Substitutions in a minibinder against a Nocardia recombinase-domain protein

The target was a Nocardia protein containing a resolvase/invertase-type recombinase catalytic domain.

Target sequence: MNGLSMVARRPLARRGETEPAFPPGVLFLSVAGFTTADNAAGGREPIKIGLQREAGYRTALQRGIGIVKEFVEIGASANSLRTRPALRRLLAYLGAHPEISHVIFPGTHRFARTRQHAALLNQHFTRLNVLILIAGPDPHLGVSTRTKGGRL

The starting design was a helical minibinder of 90 residues: MSEEERIEKEALEEIIKEFRKKLSKLEKKLEELVKSGKATAEALKALKMQALIVYQAAMRKLFSKGLDAEEVIKEYRKFIRKVEKELRKQ

In silico complex, binder last:
């Protein structure tokens, strides 16, 4: 259960003060670790990271978002900020770059694994005036989960 | 310079060169639209989308290789500001 609920109520004014452009966004990529298949392939990153990147850029294009930075999380449990140094760096980056209006996560299970953690993250992103998107549609064919967790 | 550094520098230069080539074509399209009086809101919005596609293709390559993306970001933003300036006239 990921109680991902983000209220998308922020005005787009934080995307830029002088000229509207494609809103800038950040891509957050996250996996539980390297698998046996990843080790056999010998690549510099887990195979799933590449798949998430493709889905993230597709989502960004569909929404008119220009990705300006990526953060990669490998092996961290999605239970708390204490265990997620890459996510802490993302939050710090957003604080330093208020023009960033969107963050794209690869799935609800990599946003937060608990309702309490999801609520904490929703508070942070709301305070930062950042909208959360989940990359791509739900893999369940014929059952749309579109922005289900993304009503954040 | 190490072999790895040389390979990375060459990859960065190649990606930026390809990006600039494609962006230059869009710059020419913008000039033609403005000169011909055909820089309608629809045409300019389509040009922005084409620029986003070119930009994201370059950014994916740069980030997947861990290469510096600052120059591509700056040049993309500069072009988008030109298009937005024309959009405000429409």
């Amino acid at each position: 259960m990921n109680g991902l609920s983000m209220v998308a109520r922020r005005p787009l004014a934080r995307r830029g003060e002088t000229e509207p452009a494609f809103p800038p966004g950040v891509l957050f990529l996250s996996v539980a670790g390297f698998t046996t298949a990843d080790n056999a392939a010998g690549g510099r990153e887990p195979i799933k990271i590449g798949l998430q990147r493709e889905a993230g850029y597709r989502t960004a294009l569909q929404r008119g978002i220009g990705i300006v930075k990526e953060f990669v999380e490998i092996g961290a449990s999605a239970n708390s900020l204490r265990t997620r140094p890459a996510l802490r760096r993302l939050l710090a980056y957003l604080g330093a770059h208020p023009e960033i209006s969107h963050v794209i996560f690869p799935g609800t299970h990599r946003f937060a694994r608990t309702r309490q953690h999801a609520a904490l993250l929703n508070q942070h992103f709301t305070r930062l005036n950042v909208l959360i998107l989940i990359a791509g549609p739900d893999p369940h064919l014929g059952v749309s989960t579109r922005t289900k967790g993304g009503r954040l | 310079m190490s072999e790895e550094e040389r390979i990375e520098k060459e990859a960065l230069e190649e990606i930026i060169k390809e990006f600039r080539k494609k962006l230059s074509k869009l710059e020419k399209k913008l000039e033609e639209l403005v000169k011909s009086g055909k820089a309608t809101a629809e045409a300019l919005k389509a040009l922005k989308m084409q620029a986003l596609i070119v930009y994201q293709a370059a950014m994916r390559k740069l980030f997947s290789k861990g290469l510096d993306a600052e120059e591509v970001i700056k040049e993309y933003r500069k072009f988008i500001r030109k298009v937005e300036k024309e959009l405000r006239k429409q």

The site on the target included a loop around A21 and F22, a helix bearing Y57 and L61, and a stretch from G64 to E70 that ran from loop into strand. All effects described here, structures and outcomes alike, were computed from predicted interfaces rather than measured. Each design was made from, and compared with, the best one available at that point, called the template.

(1) I53->L severely compromised predicted affinity. In the starting design, I53 on binder helix 2 rested against target L61, whereas the leucine variant could not be placed reliably on the target. The two side chains are similar in size and hydrophobicity but branch differently, so shape may have mattered here. The starting design remained the template.

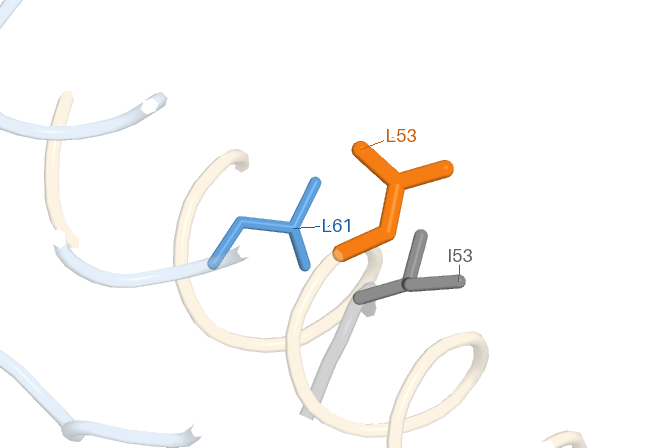
I53->L is shown beside target L61, with the old side chain in gray, the new one in orange and the target in blue. Here and below, any dashes link polar atoms that lie close in one sampled model; the description keeps to bonds found in a majority of the models.

(2) When K48->M was modeled, the complex was greatly stabilized. On binder helix 2, K48 had lain against target F22, and methionine covered both A21 and F22 of that loop. Binder M49 also gained contact with target L61, and binder L52 with target I65. Methionine keeps a long, flexible chain without lysine's charge, which probably suited this nonpolar patch. This design became the template.

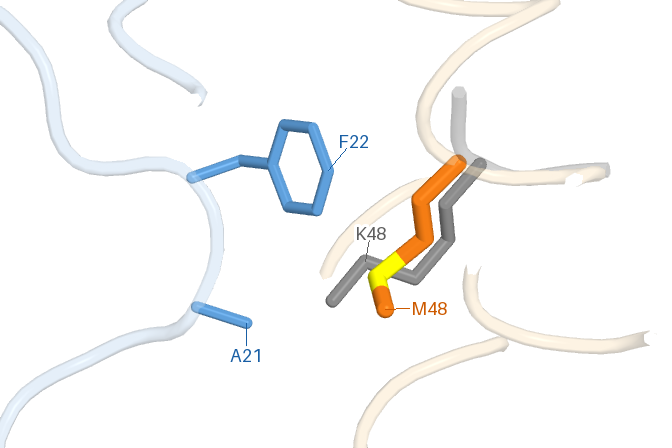
K48->M is shown with target A21 and F22.

(3) The effect of E70->D on the binder was to lower predicted affinity. Neither acid at this helix 3 position made a lasting contact with the target, yet binder L52 lost target I65 and binder I80 lost target F22. Aspartate is less favorable in helices than glutamate, so an indirect effect was possible, but no direct contact explained the result. The substitution was dropped.

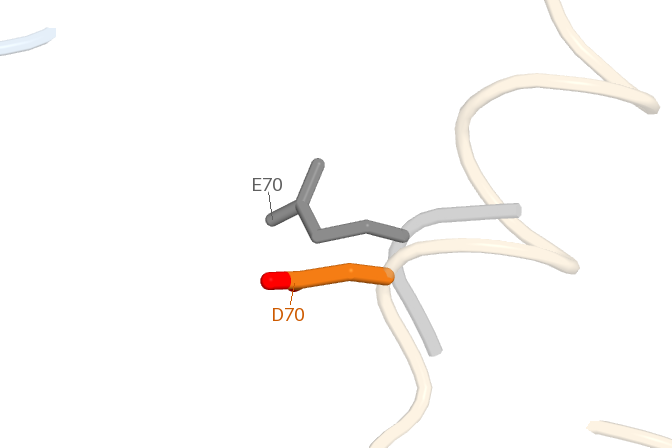
E70->D is shown on the binder, with no target residue near enough to draw.

(4) R60->N was predicted to weaken binding greatly. In the template, R60 on helix 2 formed a salt bridge with target E54 and lay against target Y57. The short, neutral asparagine only grazed target R53, E54 and Y57. Binder F63 gained target Y57, but binder M59 and F63 both lost target V68, and binder L52 lost target I65. Arginine's reach and positive charge probably both helped at this target helix, and it was retained.

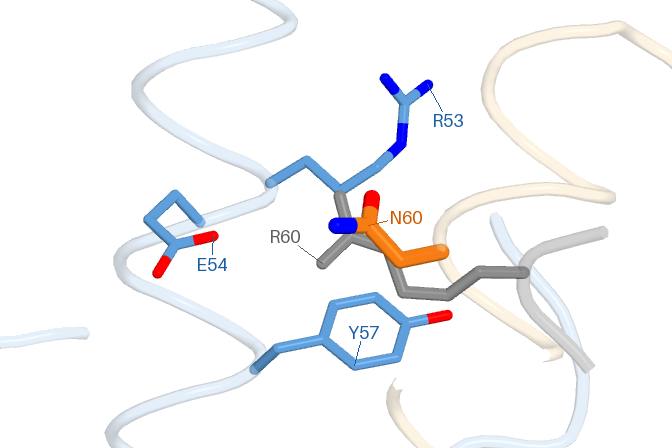
R60->N is shown with target R53, E54 and Y57.

(5) Relative to the template, M59->Y strongly disfavored complex formation in the model. M59 on binder helix 2 had sat against target V68, and with tyrosine no dependable arrangement of the complex emerged. A rigid ring with a polar hydroxyl may have fitted poorly where a flexible, nonpolar chain had served. The template was unchanged.

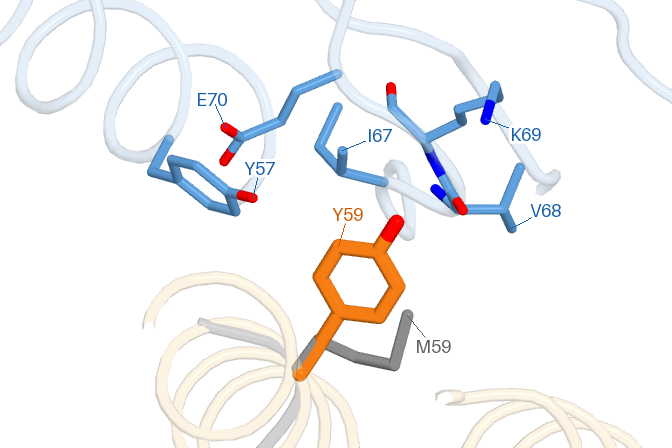
M59->Y is overlaid on the earlier design's pose, with target Y57, I67, V68, K69 and E70.

(6) Binding was computed for R88->K, and the result was a large loss against the template. Both side chains, near the end of binder helix 3, only brushed target T18. Binder Q56 gained a hydrogen bond to the backbone of target Y57, while binder L52 lost target I65 and binder I80 lost target F22. These shifts did not readily explain so large a penalty for a substitution that preserved charge. Arginine was kept.

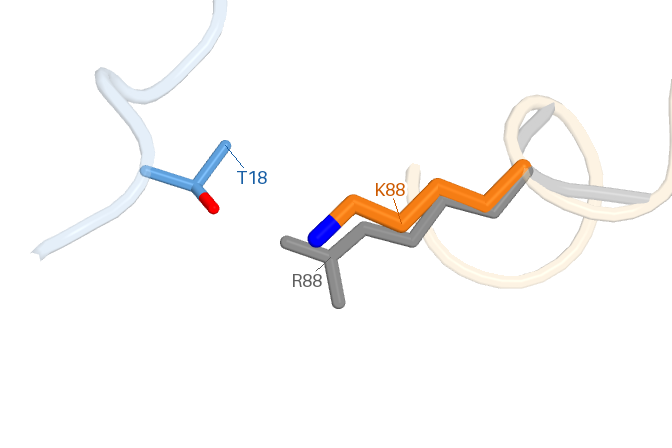
R88->K is shown near target T18, with the old binder overlaid on the new pose.

(7) Predicted affinity was compromised by S64->K. On binder helix 2, serine had made marginal contact with target R44, and lysine made equally marginal contact with target E45 and R53. Binder L52, I80 and E84 lost their packing against target I65, F22 and P20, respectively. A positive charge near target arginines may have been unfavorable, although such faint contacts gave little evidence. The substitution was not carried forward.

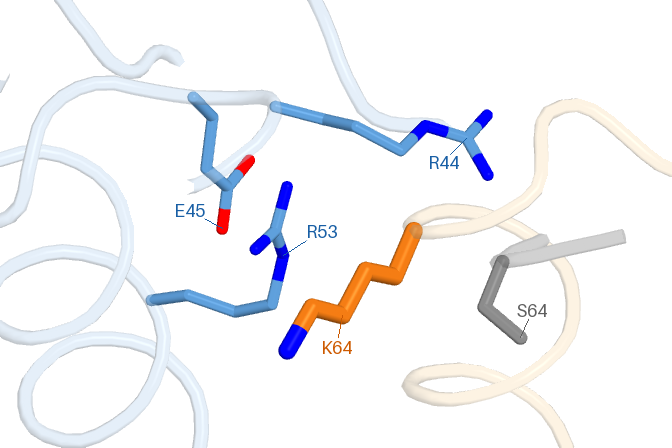
S64->K is shown with target R44, E45 and R53.

(8) When I73->W was modeled, the stability of the complex was essentially unaffected. I73 on binder helix 3 had contacted target V68, and tryptophan kept that contact while extending to target P24. However, binder M59, I80 and E84 no longer packed against target V68, F22 and P20, respectively. The large ring appeared to be tolerated, with its added reach perhaps offset by those losses. The template kept isoleucine.

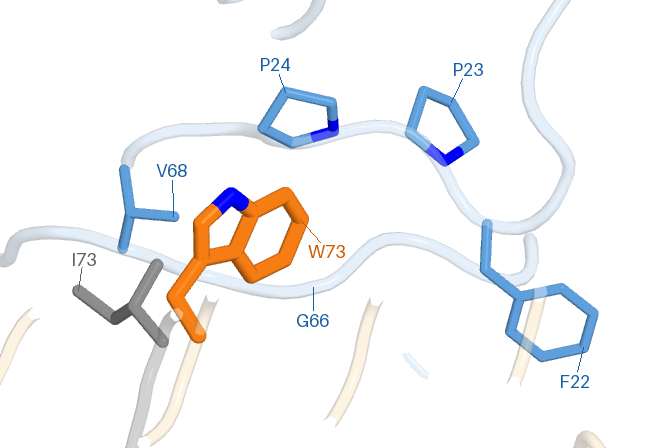
I73->W is shown with target F22, P23, P24, G66 and V68.

(9) In this binder, L52->Y sharply lowered predicted affinity. L52 on helix 2 had nestled among target F22, L61, G64 and I65, where the loops and helix of the site came together. The tyrosine variant had no well-defined placement on the target. This suggested that the space suited a compact aliphatic side chain better than a longer aromatic one, and leucine stayed.

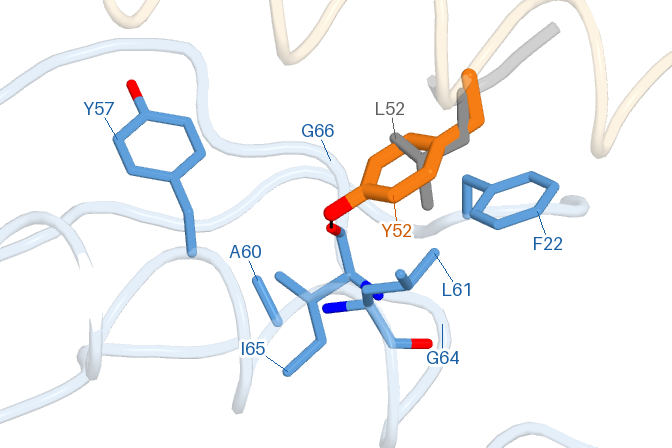
L52->Y is shown with target F22, Y57, A60, L61, G64, I65 and G66.

(10) Together, L52->Y and Y76->L were predicted to weaken binding greatly. In the template, L52 filled the space beside target F22 and L61, while Y76 on binder helix 3 only skimmed target F22. The double variant could not be positioned with confidence. Because L52->Y alone had behaved similarly, the smaller residue at binder position 76 evidently offered no rescue, and its own effect remained unknown. Neither substitution was kept.

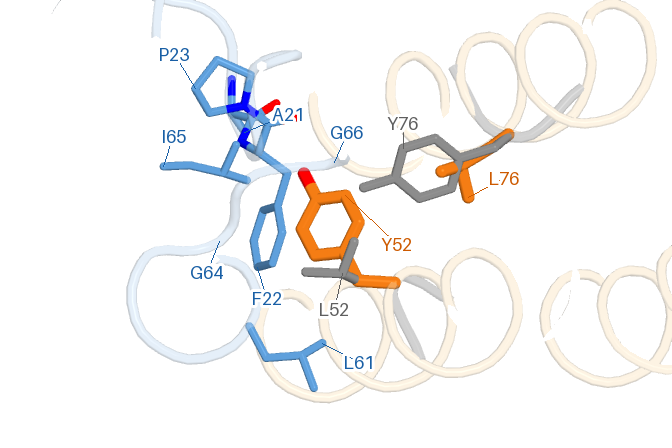
L52->Y and Y76->L are overlaid on the earlier design's pose, with target residues including F22, L61, G64 and I65.

(11) Relative to the template, E84->M left predicted complex formation about the same. E84 on binder helix 3 had contacted target P20 and A21 and formed a hydrogen bond to the A21 backbone. Methionine kept only the packing against A21. Binder R60 gained target R53, while binder M49 lost target L61 and binder L52 lost target I65. Neither the charge nor the hydrogen bond of glutamate seemed essential, but the template was not replaced.

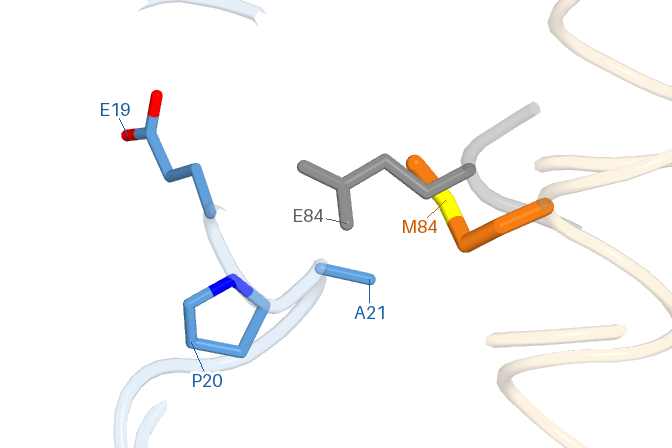
E84->M is shown with target E19, P20 and A21.

(12) Binding was computed for R77->Y combined with E84->Q, and the result was a gain over the template. On binder helix 3, R77 had scarcely reached target P24. Tyrosine lay against target P23 and P24 and formed a hydrogen bond to the backbone of target G66. Binder Q84 preserved the hydrogen bond to the target A21 backbone but gave up glutamate's packing against P20 and A21. Aromatic rings often pair well with prolines, making tyrosine a plausible contributor, although neither substitution was tested alone. Both entered the template alongside M48.

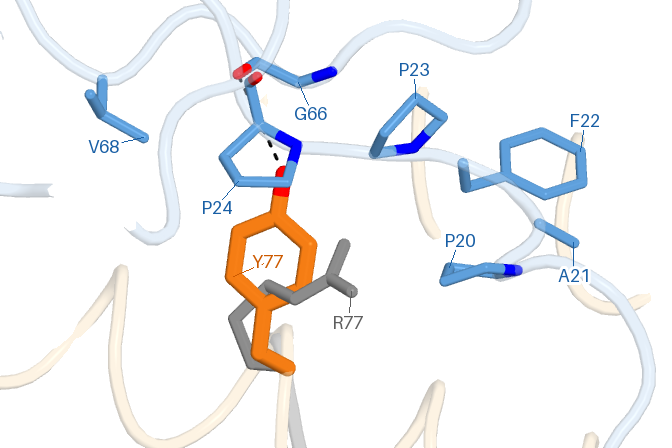
R77->Y is shown with target residues including F22, P23, P24, G66 and V68.

(13) L52->F severely compromised predicted affinity. Phenylalanine touched the same target residues as leucine, namely F22, L61, G64 and I65. Elsewhere, binder M48 lost target F22 and binder Y77 lost target P23 and P24, although binder Q84 gained a hydrogen bond to the backbone of target E19. As with tyrosine, the ring may have been too bulky, in this case disturbing other contacts while keeping its own. The template retained leucine.

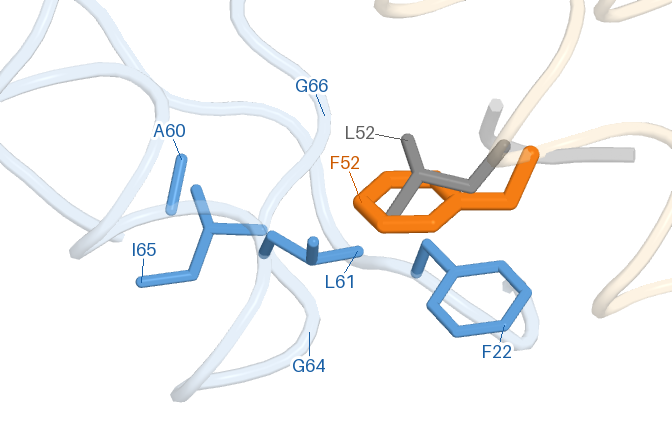
L52->F is shown with target F22, A60, L61, G64, I65 and G66.

(14) When Q56->I and F63->I were modeled together, the complex was greatly destabilized. On binder helix 2, Q56 had rested against target Y57, and F63 had spanned target V68, K69 and E70. No reliable binding arrangement was found for the variant. Losing a polar group, losing a broad ring or adding two beta-branched residues to a helix could each have contributed, and these effects could not be separated. Both substitutions were discarded.

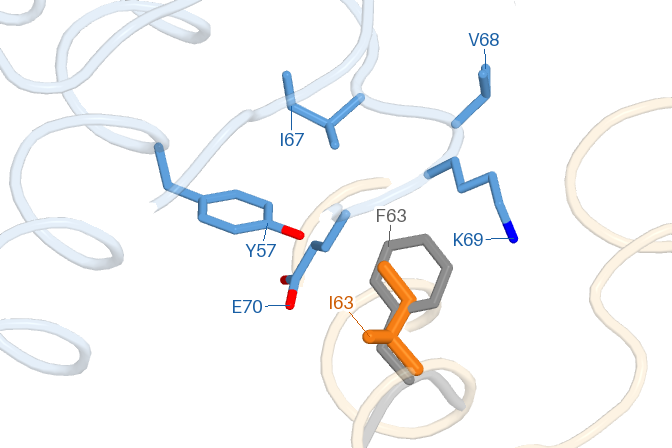
F63->I is overlaid on the earlier design's pose, with target Y57, I67, V68, K69 and E70.

(15) The effect of Q56->W was a steep fall in predicted affinity. Whereas glutamine had sat against target Y57, the tryptophan variant adopted no clear position on the target. Its fused rings may have needed more room than was available between binder helix 2 and the target surface. The template was unchanged.

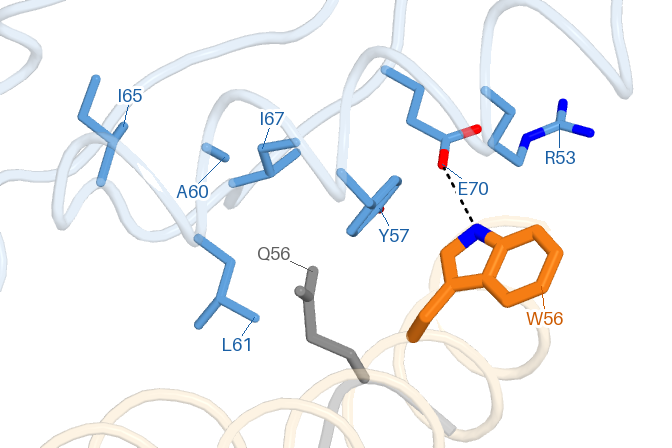
Q56->W is shown with target residues including Y57, A60, L61, I65 and I67.

(16) Q56->H was predicted to strengthen binding. Histidine kept glutamine's contact with target Y57, added packing against target I67, and formed hydrogen bonds to the backbone of target I65 and I67. Its small ring carries two nitrogens capable of hydrogen bonding, which probably let it engage the loop backbone in a space too tight for tryptophan. This design became the template.

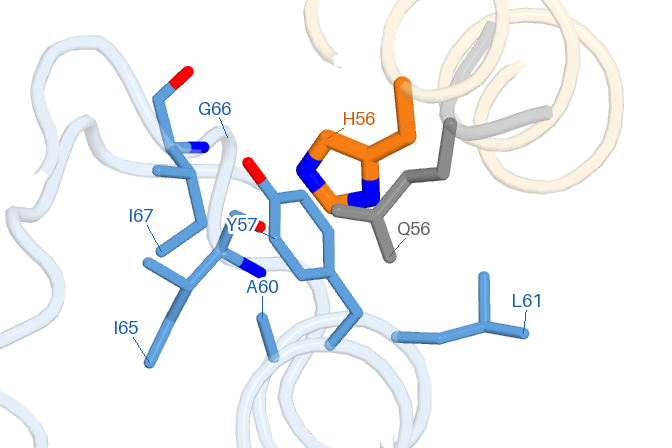
Q56->H is shown with target Y57, A60, L61, I65, G66 and I67.

(17) Relative to the template, K74->S with Y77->W left modeled complex formation largely unaffected. On binder helix 3, K74 had lain against target G3 and M6, which serine hardly reached. Tryptophan kept tyrosine's contacts with target V7 and P24 and added packing against target G66 and V68, while the backbone hydrogen bond moved from target G66 to F22. A gain at one position may have balanced a loss at the other, or both may have been neutral. Neither was adopted.

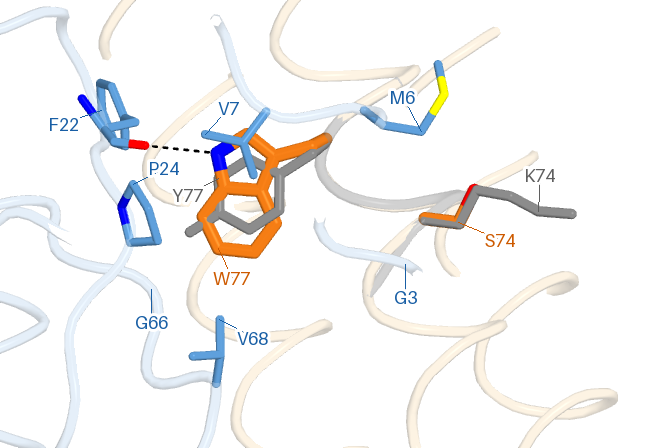
K74->S and Y77->W are shown with target G3, M6, V7, F22, P24, G66 and V68.

(18) Binding was computed for L52->F in the template that now carried H56, and the result was a large loss. Phenylalanine again kept leucine's target neighbors, F22, L61, G64 and I65. Binder M48 gained target A21, binder M59 gained target Y57, and binder Y77 gained a hydrogen bond to the target F22 backbone. However, binder M49 and I53 lost target L61, and binder Y55 lost its packing against target I67. A penalty in both backgrounds supported the inference that an aromatic ring crowded this position. Leucine was retained.

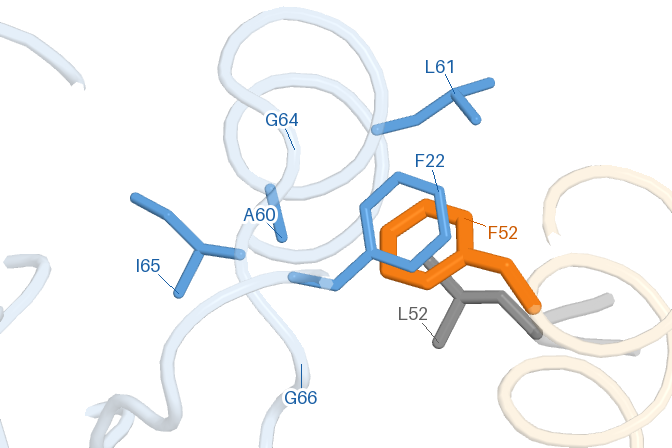
L52->F is shown among target F22, A60, L61, G64, I65 and G66.

The best design overall was design 16, which carried K48->M, Q56->H, R77->Y and E84->Q. It was predicted to bind far better than the starting design, and its interface was modeled with confidence.

Final sequence: MSEEERIEKEALEEIIKEFRKKLSKLEKKLEELVKSGKATAEALKALMMQALIVYHAAMRKLFSKGLDAEEVIKEYYKFIRKVQKELRKQ

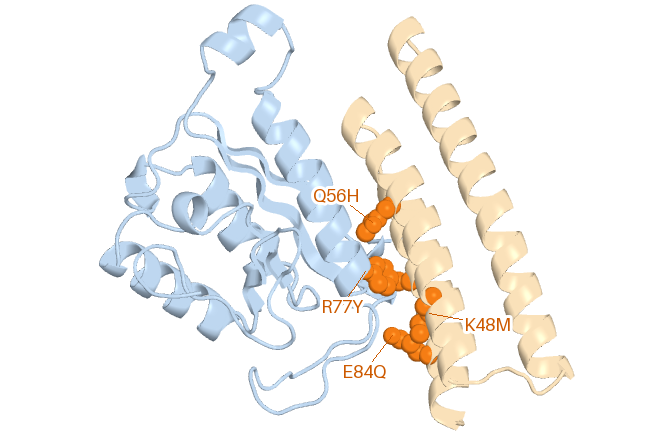
The final complex is shown with the target in pale blue, the binder in pale orange and the side chains that differ from the start as orange spheres.

Overall, the predictions favored a closely fitted, largely nonpolar face on binder helix 2. Methionine at 48 and 49, leucine at 52 and isoleucine at 53 covered the target patch around F22 and L61. Binder Y55, M59 and F63 followed the target from G66 to E70, with Y55 also bonding to the backbone of target I67. Polar residues were favored where they had specific partners: a compact histidine at binder position 56 for the backbone of target I65 and I67, and a long, positively charged arginine at 60 for target E54.

On binder helix 3, the predictions favored tyrosine at 77 together with glutamine at 84, which combined aromatic packing near target P24 with hydrogen bonds to the target backbone. Binder I73, K74 and R81 contacted the target's N-terminal region. This helix tolerated more variety, accepting tryptophan at 73, methionine at 84, or serine at 74 paired with tryptophan at 77, without predicted benefit.

The predictions argued against aromatic rings at binder position 52, tryptophan at 56, tyrosine at 59, asparagine at 60, lysine at 64 and paired isoleucines at 56 and 63. They also disfavored the conservative substitutions I53->L, E70->D and R88->K, so chemical similarity was no guarantee of tolerance, even at positions with little or no target contact.